# Reading a minibinder's interface, edit by edit

The target is a Bacillaceae protein containing an endospore appendage core domain.

Target sequence: MNQDHCIRVPVLYDWVTLNETFYKNHNIPLFQIESYPVEKLIFNIERACKNKYYFPLWEHYSKHSYAVTINVNQVHKMRGPMKLVLNGKESFSIEAEQPFSITVQNITSIALKVPESCTITGYIGTVEVILKKAYHSSDRYKVSSFFTSAPDASNNADYSPLHVYVKTNRRDPSSTIPQRFSVVIKGFLAVIRTDTITEEQCLVEVLPIHYEKNVHLHTPDGAEISYTIHDIQLHSTSACIDQRRCLKISHEIQVDLTLKSTKIHTIAIRGSLKHPYIKPSESQ

Starting minibinder, 87 residues: RRSYVEKLLEIAKLLLKAYKRRAAFAADGSGADLEAVKETIRKLEDIIDALERILNADDEDEDVINKKISNAVQKFSAVMSEFAESR

The two are predicted to dock like this:
Amino acid sequence: MNQDHCIRVPVLYDWVTLNETFYKNHNIPLFQIESYPVEKLIFNIERACKNKYYFPLWEHYSKHSYAVTINVNQVHKMRGPMKLVLNGKESFSIEAEQPFSITVQNITSIALKVPESCTITGYIGTVEVILKKAYHSSDRYKVSSFFTSAPDASNNADYSPLHVYVKTNRRDPSSTIPQRFSVVIKGFLAVIRTDTITEEQCLVEVLPIHYEKNVHLHTPDGAEISYTIHDIQLHSTSACIDQRRCLKISHEIQVDLTLKSTKIHTIAIRGSLKHPYIKPSESQ
Amino acid sequence: RRSYVEKLLEIAKLLLKAYKRRAAFAADGSGADLEAVKETIRKLEDIIDALERILNADDEDEDVINKKISNAVQKFSAVMSEFAESR
């Protein structure tokens, strides 16, 4: 039996598809990459007898070399300078009553030598040693593509590695011109270093991701705006550039998203209404 | 969603390890720098605790869990931004 029926049909008024690639290169100087472990050692120099002239402080047996900062504070005037012995070699003279500080590379041992003319026993001073591993080309750098996105008042609790959302600029529902919408992509890229000997991992750098792309969409009065994220892909690569002593990181983000303007219309049609779901009432 | 929270927890723990080592270095230095590092450590410990509770919350409403995840992500992103800027 043909009758007039009112049905509510969503009508797609306008749409825009964003199929976009965002990419960026990062050049990170290796001296800026945070080094963990850093150790601070404090040695109080006690001279038990007048014939002790050599004070070994620190020695390292691994294959790694260290960059060290050495601060020496003396409490007594010495006749003649003390000597700082680095890697078994007298390297610096430390003058009396002057603060001494030096930063040196490729250090495996540190000792202090007191001048033979020194007659002082007991406490002579303090040596502070700040140790950083020297990072050479043998260390492995691994970029772990891990993004955390900051949710921003979003209805779309997307647990992807990137937070992709669409924010609305001010809308004029009476306007006949296309309205502007911003597609926003946020996240972070974590840079993780693996020590080639211990296999210990540490996070050495965090790179924030922020991209914004404007699109225009006709939004008639009464239209609902929606978006669908079809795909998000992140690709990243890393390379260590020895000549410049930096880490090059490249990343590429591919986003496939559709923004839609949909308006519900009530339409009268002639036809038979079929109920494919008619469940007889059965008592149990 | 579980795997996402597990990944966040992994990165948060690595970041906490980095800040704890900075605190040990700064203990002999400026008090202002040490206080900032200690504050960030507290924030990270709170974030890690929240993420672990989310992973262990078997009987909570889905809407409540999603809000907890969103709050933890927001706090974590703030710390990540701070780390990126402090370098």

The binder rests on the target mainly through helices 1 and 3. On helix 1, I11 meets target F146, L14 meets target I192 and Q201, and L15 meets target L203, while K17 and R21 form salt bridges with target E200. On helix 3, M80, F83 and A84 gather around target V206.

All structures and binding effects here come from prediction rather than measurement. Each mutant is compared with the baseline, the best design so far. Residues belong to the binder unless marked as the target's.

## 1. L15A+V73A

Problem: What happens when a side chain shrinks on each interface helix?

Solution: L15A+V73A is predicted to improve binding and becomes the baseline. A15 only grazes target L203, which leucine pressed against. A73 settles on target T148, whereas valine skimmed target S149, A150 and P151. Smaller side chains may let the helices seat better, though this mutant cannot apportion the credit.

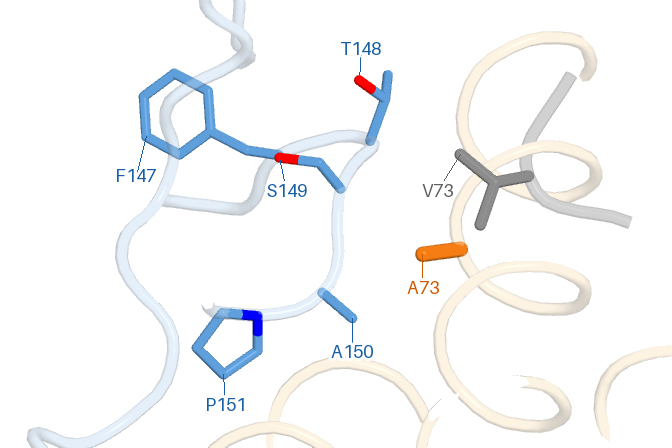
V73A beside target residues F147 to P151, with the old side chain gray, the new one orange and the target's residues blue. Dashes in these pictures mark polar contacts in a single prediction; a bond that most other predictions lack is treated as absent in the text.

## 2. A18N+S81L

Problem: How does the binder take asparagine in helix 1 and leucine in helix 3?

Solution: A18N+S81L is predicted to be tolerated, and the baseline stays. N18 adds a hydrogen bond to the backbone of target L203, while L81, like serine, only brushes target F188. The new bond may merely repay the cost of taking water away from an amide.

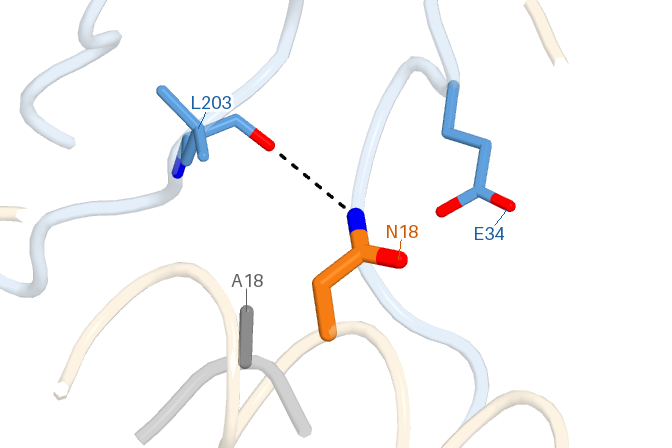
A18N with target E34 and L203.

## 3. R1F+L14E

Problem: What follows from an aromatic first residue and an acid in helix 1?

Solution: R1F+L14E is predicted to be severely damaging and is dropped. R1 bonded to target D158 through a backbone hydrogen bond, and L14 lay against target I192 and Q201. The mutant cannot be placed reliably. A charge against greasy target I192 is a plausible cause, but neither edit is isolated.

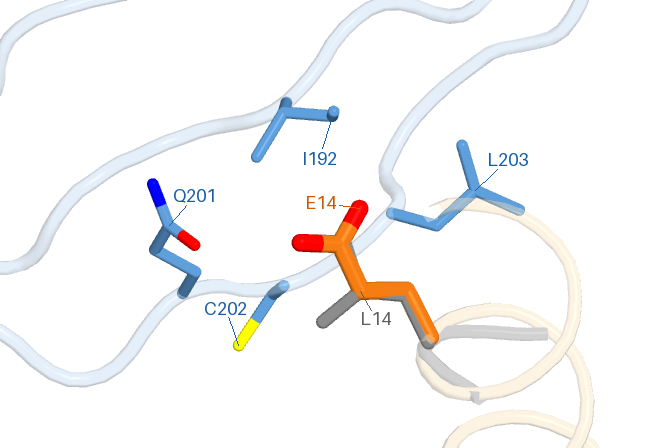
L14E, laid onto the earlier design's pose, with target I192, Q201, C202 and L203.

## 4. A78V

Problem: Does a branched side chain at this helix 3 position matter?

Solution: A78V is predicted to be advantageous and is carried forward. Neither alanine nor valine makes lasting contact with the target. Elsewhere, K7 gains a hydrogen bond to target S144. The effect may be indirect, since the local contacts do not explain it.

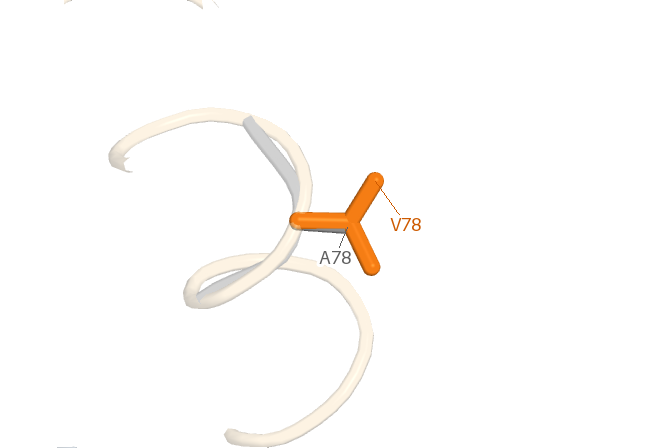
A78V, with the old binder laid onto the new pose and no target residue near enough to draw.

## 5. L8M

Problem: Can methionine stand in for leucine early in helix 1?

Solution: L8M is predicted to impair binding, so leucine stays. L8 lightly touched target F146 and F147, whereas M8 holds no lasting contact. The binder shifts, Y4 loses its hold on target F147, and K7 loses its bond to target S144. Leucine's compact, branched shape may help steady this region.

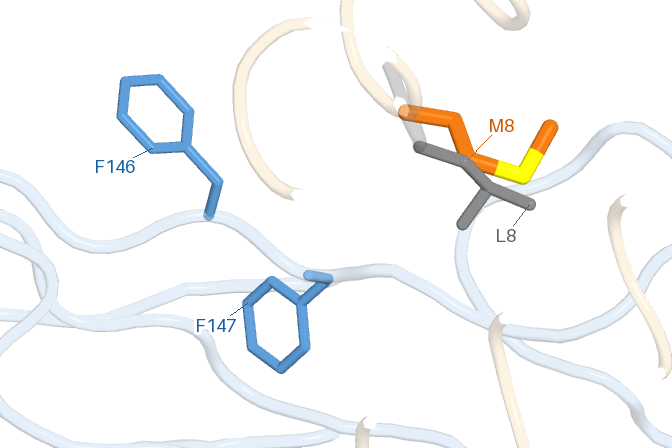
L8M with target F146 and F147.

## 6. R21F+A27Q

Problem: What do phenylalanine and glutamine do farther along helix 1?

Solution: R21F+A27Q is predicted to be damaging and is set aside. R21 sat near the like charges of target K133 and R193, while F21 lies against target E34. Position 27 stays off the interface. The binder moves and the bond from K7 to target S144 breaks, so any relief from repulsion appears to be outweighed.

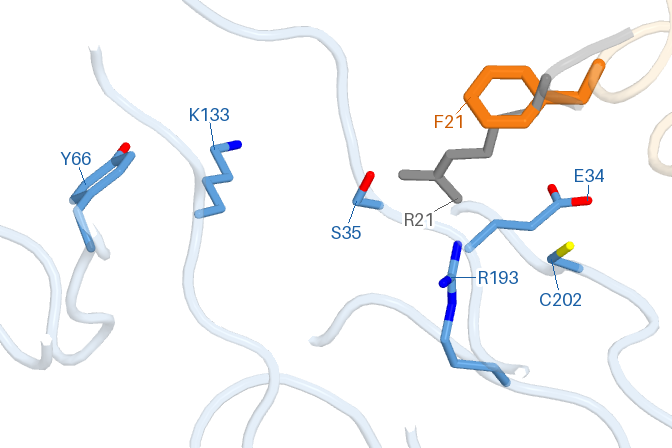
R21F among target E34, S35, Y66, K133, R193 and C202.

## 7. I11F

Problem: How does an aromatic ring fare in place of this helix 1 isoleucine?

Solution: I11F is predicted to impair binding sharply, and isoleucine remains. F11 keeps isoleucine's partners, target F146 and A190, and also reaches target I192. However, the binder is displaced and K7 lets go of target S144. The ring is probably too bulky to fit without moving the helix.

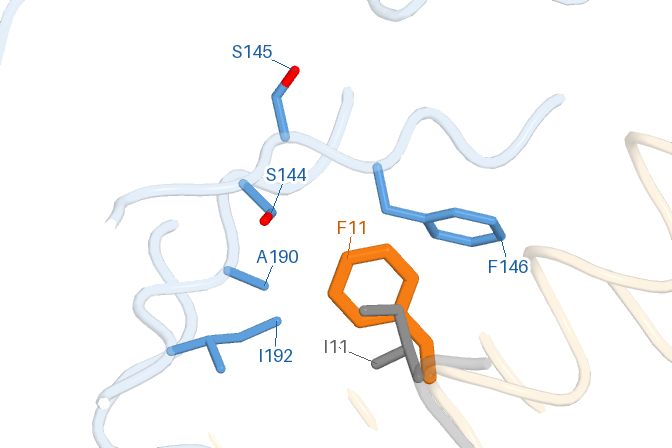
I11F with target S144, S145, F146, A190 and I192.

## 8. A84I

Problem: What does extra bulk do near the end of helix 3?

Solution: A84I is predicted to be tolerated, leaving the baseline unchanged. Alanine touched target V206 and P208; isoleucine touches target V206 and F188. Meanwhile M80 loses target F188, and K7 its bond to the backbone of target S145. Contacts appear to be exchanged for no net benefit.

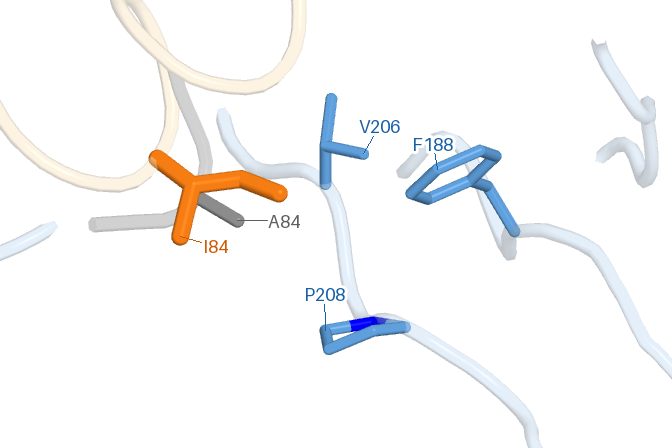
A84I with target F188, V206 and P208.

## 9. K17E+A24T

Problem: What comes of a charge reversal and a threonine in helix 1?

Solution: K17E+A24T is predicted to be damaging and is not kept. K17 formed a salt bridge with target E200 and a hydrogen bond to the backbone of target Q201. E17 makes neither, and the binder shifts. Position 24 has no stable contact either way, so an acid facing an acid is the likelier cause.

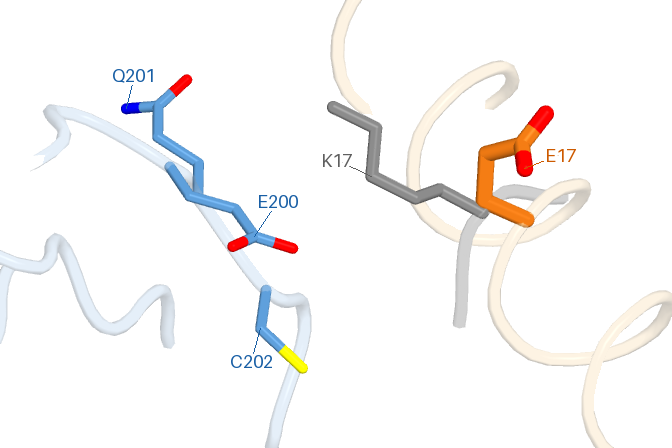
K17E with target E200, Q201 and C202.

## 10. I11L+N66W

Problem: How does leucine in helix 1 combine with tryptophan in helix 3?

Solution: I11L+N66W is predicted to impair binding, and the baseline stands. L11 keeps target F146 but loses target A190. W66 reaches target P151, where asparagine had no regular partner. As the binder shifts, Y4 comes off target P151 and A73 off target T148. Tryptophan may displace an existing contact, leucine may fit less well, or both.

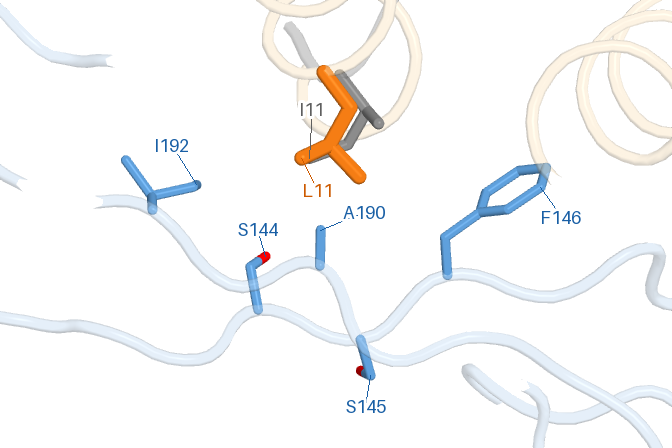
I11L with target S144, S145, F146, A190 and I192.

## 11. R1S+S77G

Problem: What results from trimming the first residue and a helix 3 serine?

Solution: R1S+S77G is predicted to be advantageous and becomes the baseline. S1 brushes target D158, where arginine no longer had a lasting contact. G77 gives up serine's hydrogen bond to target T148 and only skims it and target F188. Elsewhere, L8 now rests on target F146. Glycine may permit a closer fit, although the edits are not separated.

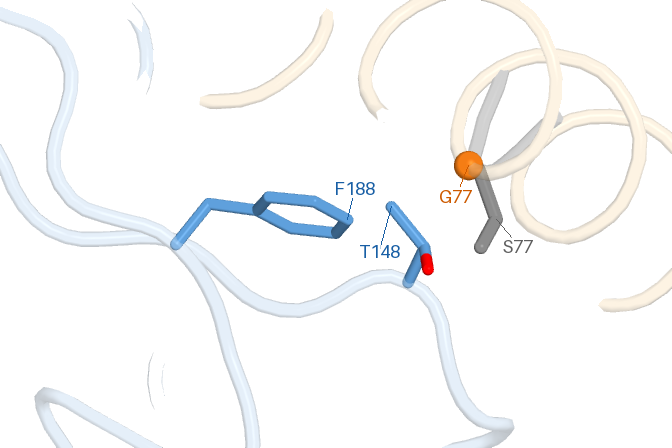
S77G with target T148 and F188.

## 12. I11L+F83L

Problem: Can leucine serve at these positions on both helices?

Solution: I11L+F83L is predicted to be severely damaging and is discarded. L11 again loses target A190. F83 spanned target L203, E205 and V206, but L83 reaches only target V206, and R87 loses its hydrogen bond to target Q32. Both edits thin the packing, which probably explains the decline.

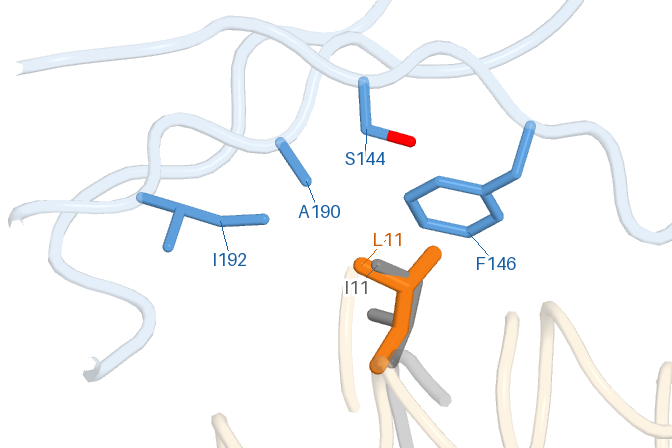
I11L with target S144, F146, A190 and I192.

## 13. K7R+R21G

Problem: What happens when helix 1 gains one arginine and loses another?

Solution: K7R+R21G is predicted to be tolerated, so the baseline holds. R7 keeps the backbone bond to target S145 and leans on target F146, but loses target S144. G21 sheds both a salt bridge with target E200 and an unfavorable closeness to target R193. These changes may offset each other.

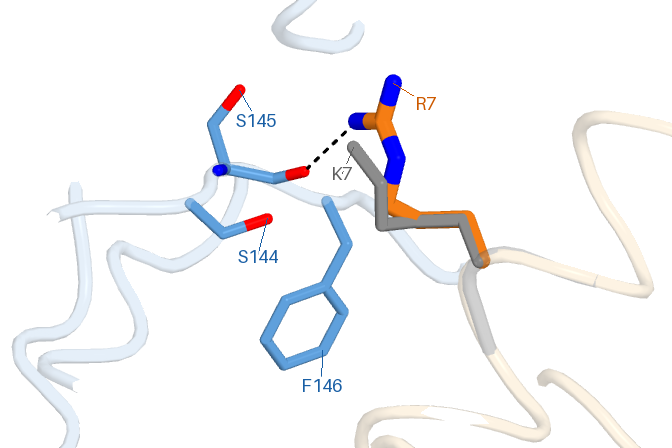
K7R with target S144, S145 and F146, the old binder laid onto the new pose.

## 14. A73Q+R87F

Problem: How do glutamine in helix 3 and phenylalanine in the terminal loop fare?

Solution: A73Q+R87F is predicted to impair binding greatly and is dropped. Q73 leaves target T148 and only grazes target S149, S160 and H163. F87 meets target Y61, giving up arginine's salt bridge with target E205 and hydrogen bond to target Q32. The binder shifts, possibly through crowding at 73, lost polar anchoring at 87, or both.

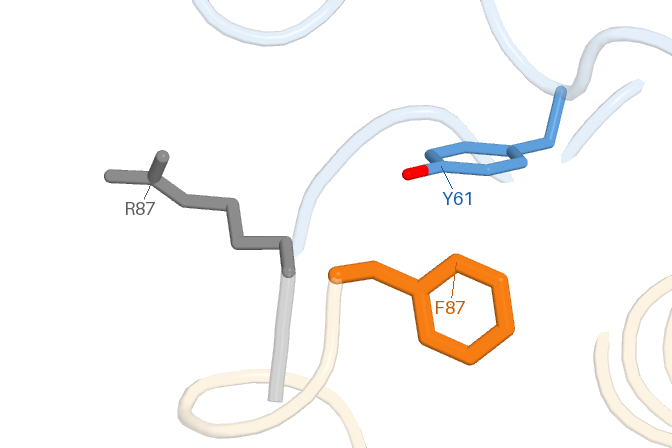
R87F with target Y61, the old binder laid onto the new pose.

## 15. A15L

Problem: What if the original leucine returns to helix 1?

Solution: A15L is predicted to be severely damaging, so alanine stays. L15 regains firm contact with target L203, but F83 loses that same partner, and both L8 and F76 lose target F146. Leucine seems to prop the interface apart. This single edit shows that the predictions favor alanine here, at least in this baseline.

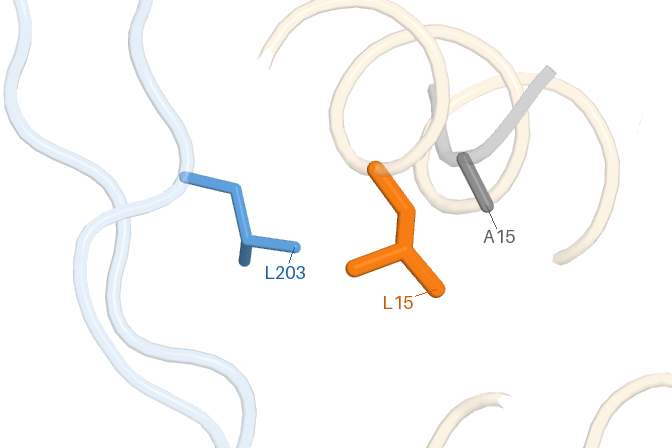
A15L with target L203.

## 16. K7R+L8Y

Problem: What do neighboring arginine and tyrosine do in helix 1?

Solution: K7R+L8Y is predicted to impair binding heavily and is not adopted. R7 loses lysine's bonds to target S144 and S145. Y8 keeps target F146 and adds packing and a backbone hydrogen bond at target F147, the very contacts Y4 loses. Since K7R appeared in a tolerated mutant, suspicion falls on tyrosine competing with Y4, though it is not tested alone.

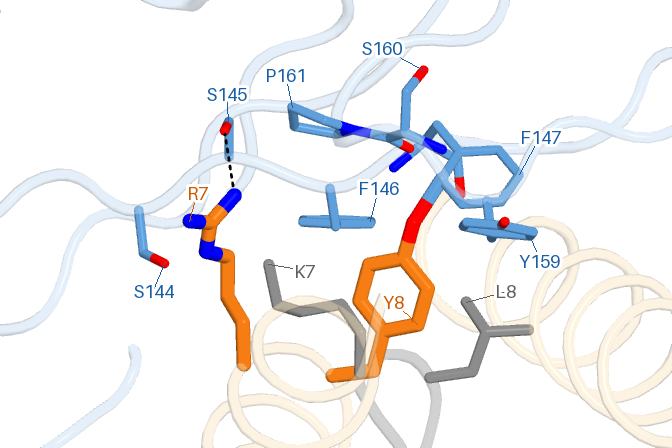
L8Y and K7R with target S144 to F147 and Y159 to P161.

## What this target wants

The best design comes from mutant 11 and carries R1S+L15A+V73A+S77G+A78V. It is predicted to bind far better than the start, with a confidently modelled interface.

Final sequence: SRSYVEKLLEIAKLALKAYKRRAAFAADGSGADLEAVKETIRKLEDIIDALERILNADDEDEDVINKKISNAAQKFGVVMSEFAESR

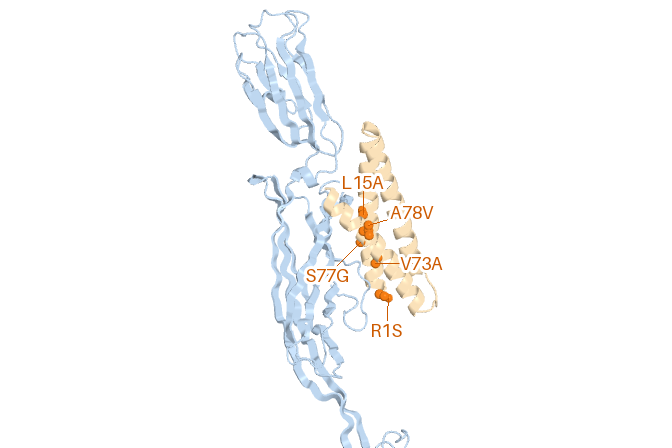
The whole final complex, with the target pale blue, the binder pale orange and side chains that differ from the start as orange spheres.

The predictions favor a closely fitted hydrophobic center. L8, I11, F76 and M80 surround target F146, L14 covers target I192, and F83 and A84 flank target V206. Branched aliphatic side chains suit positions 8, 11 and 14, with isoleucine preferred at 11, and an aromatic ring appears to suit 83. Small residues are favored at 15 and, on evidence from paired edits, at 73 and 77. Valine at 78 helps for reasons that remain unclear.

Around this center, Y4 holds target F147 and the backbone of target S149, and K7 bonds to target S144 and S145. Positive side chains appear to suit 17, near target E200 and Q201, and 87, beside target E205 and Q32. Positions 18, 21, 81 and 84 allow some variation.

The predictions argue against added bulk at 11 and 15, against replacing L8 with methionine or tyrosine, and probably against acids at 14 and 17. Above all, they disfavor a new contact that pushes established neighbors off the target.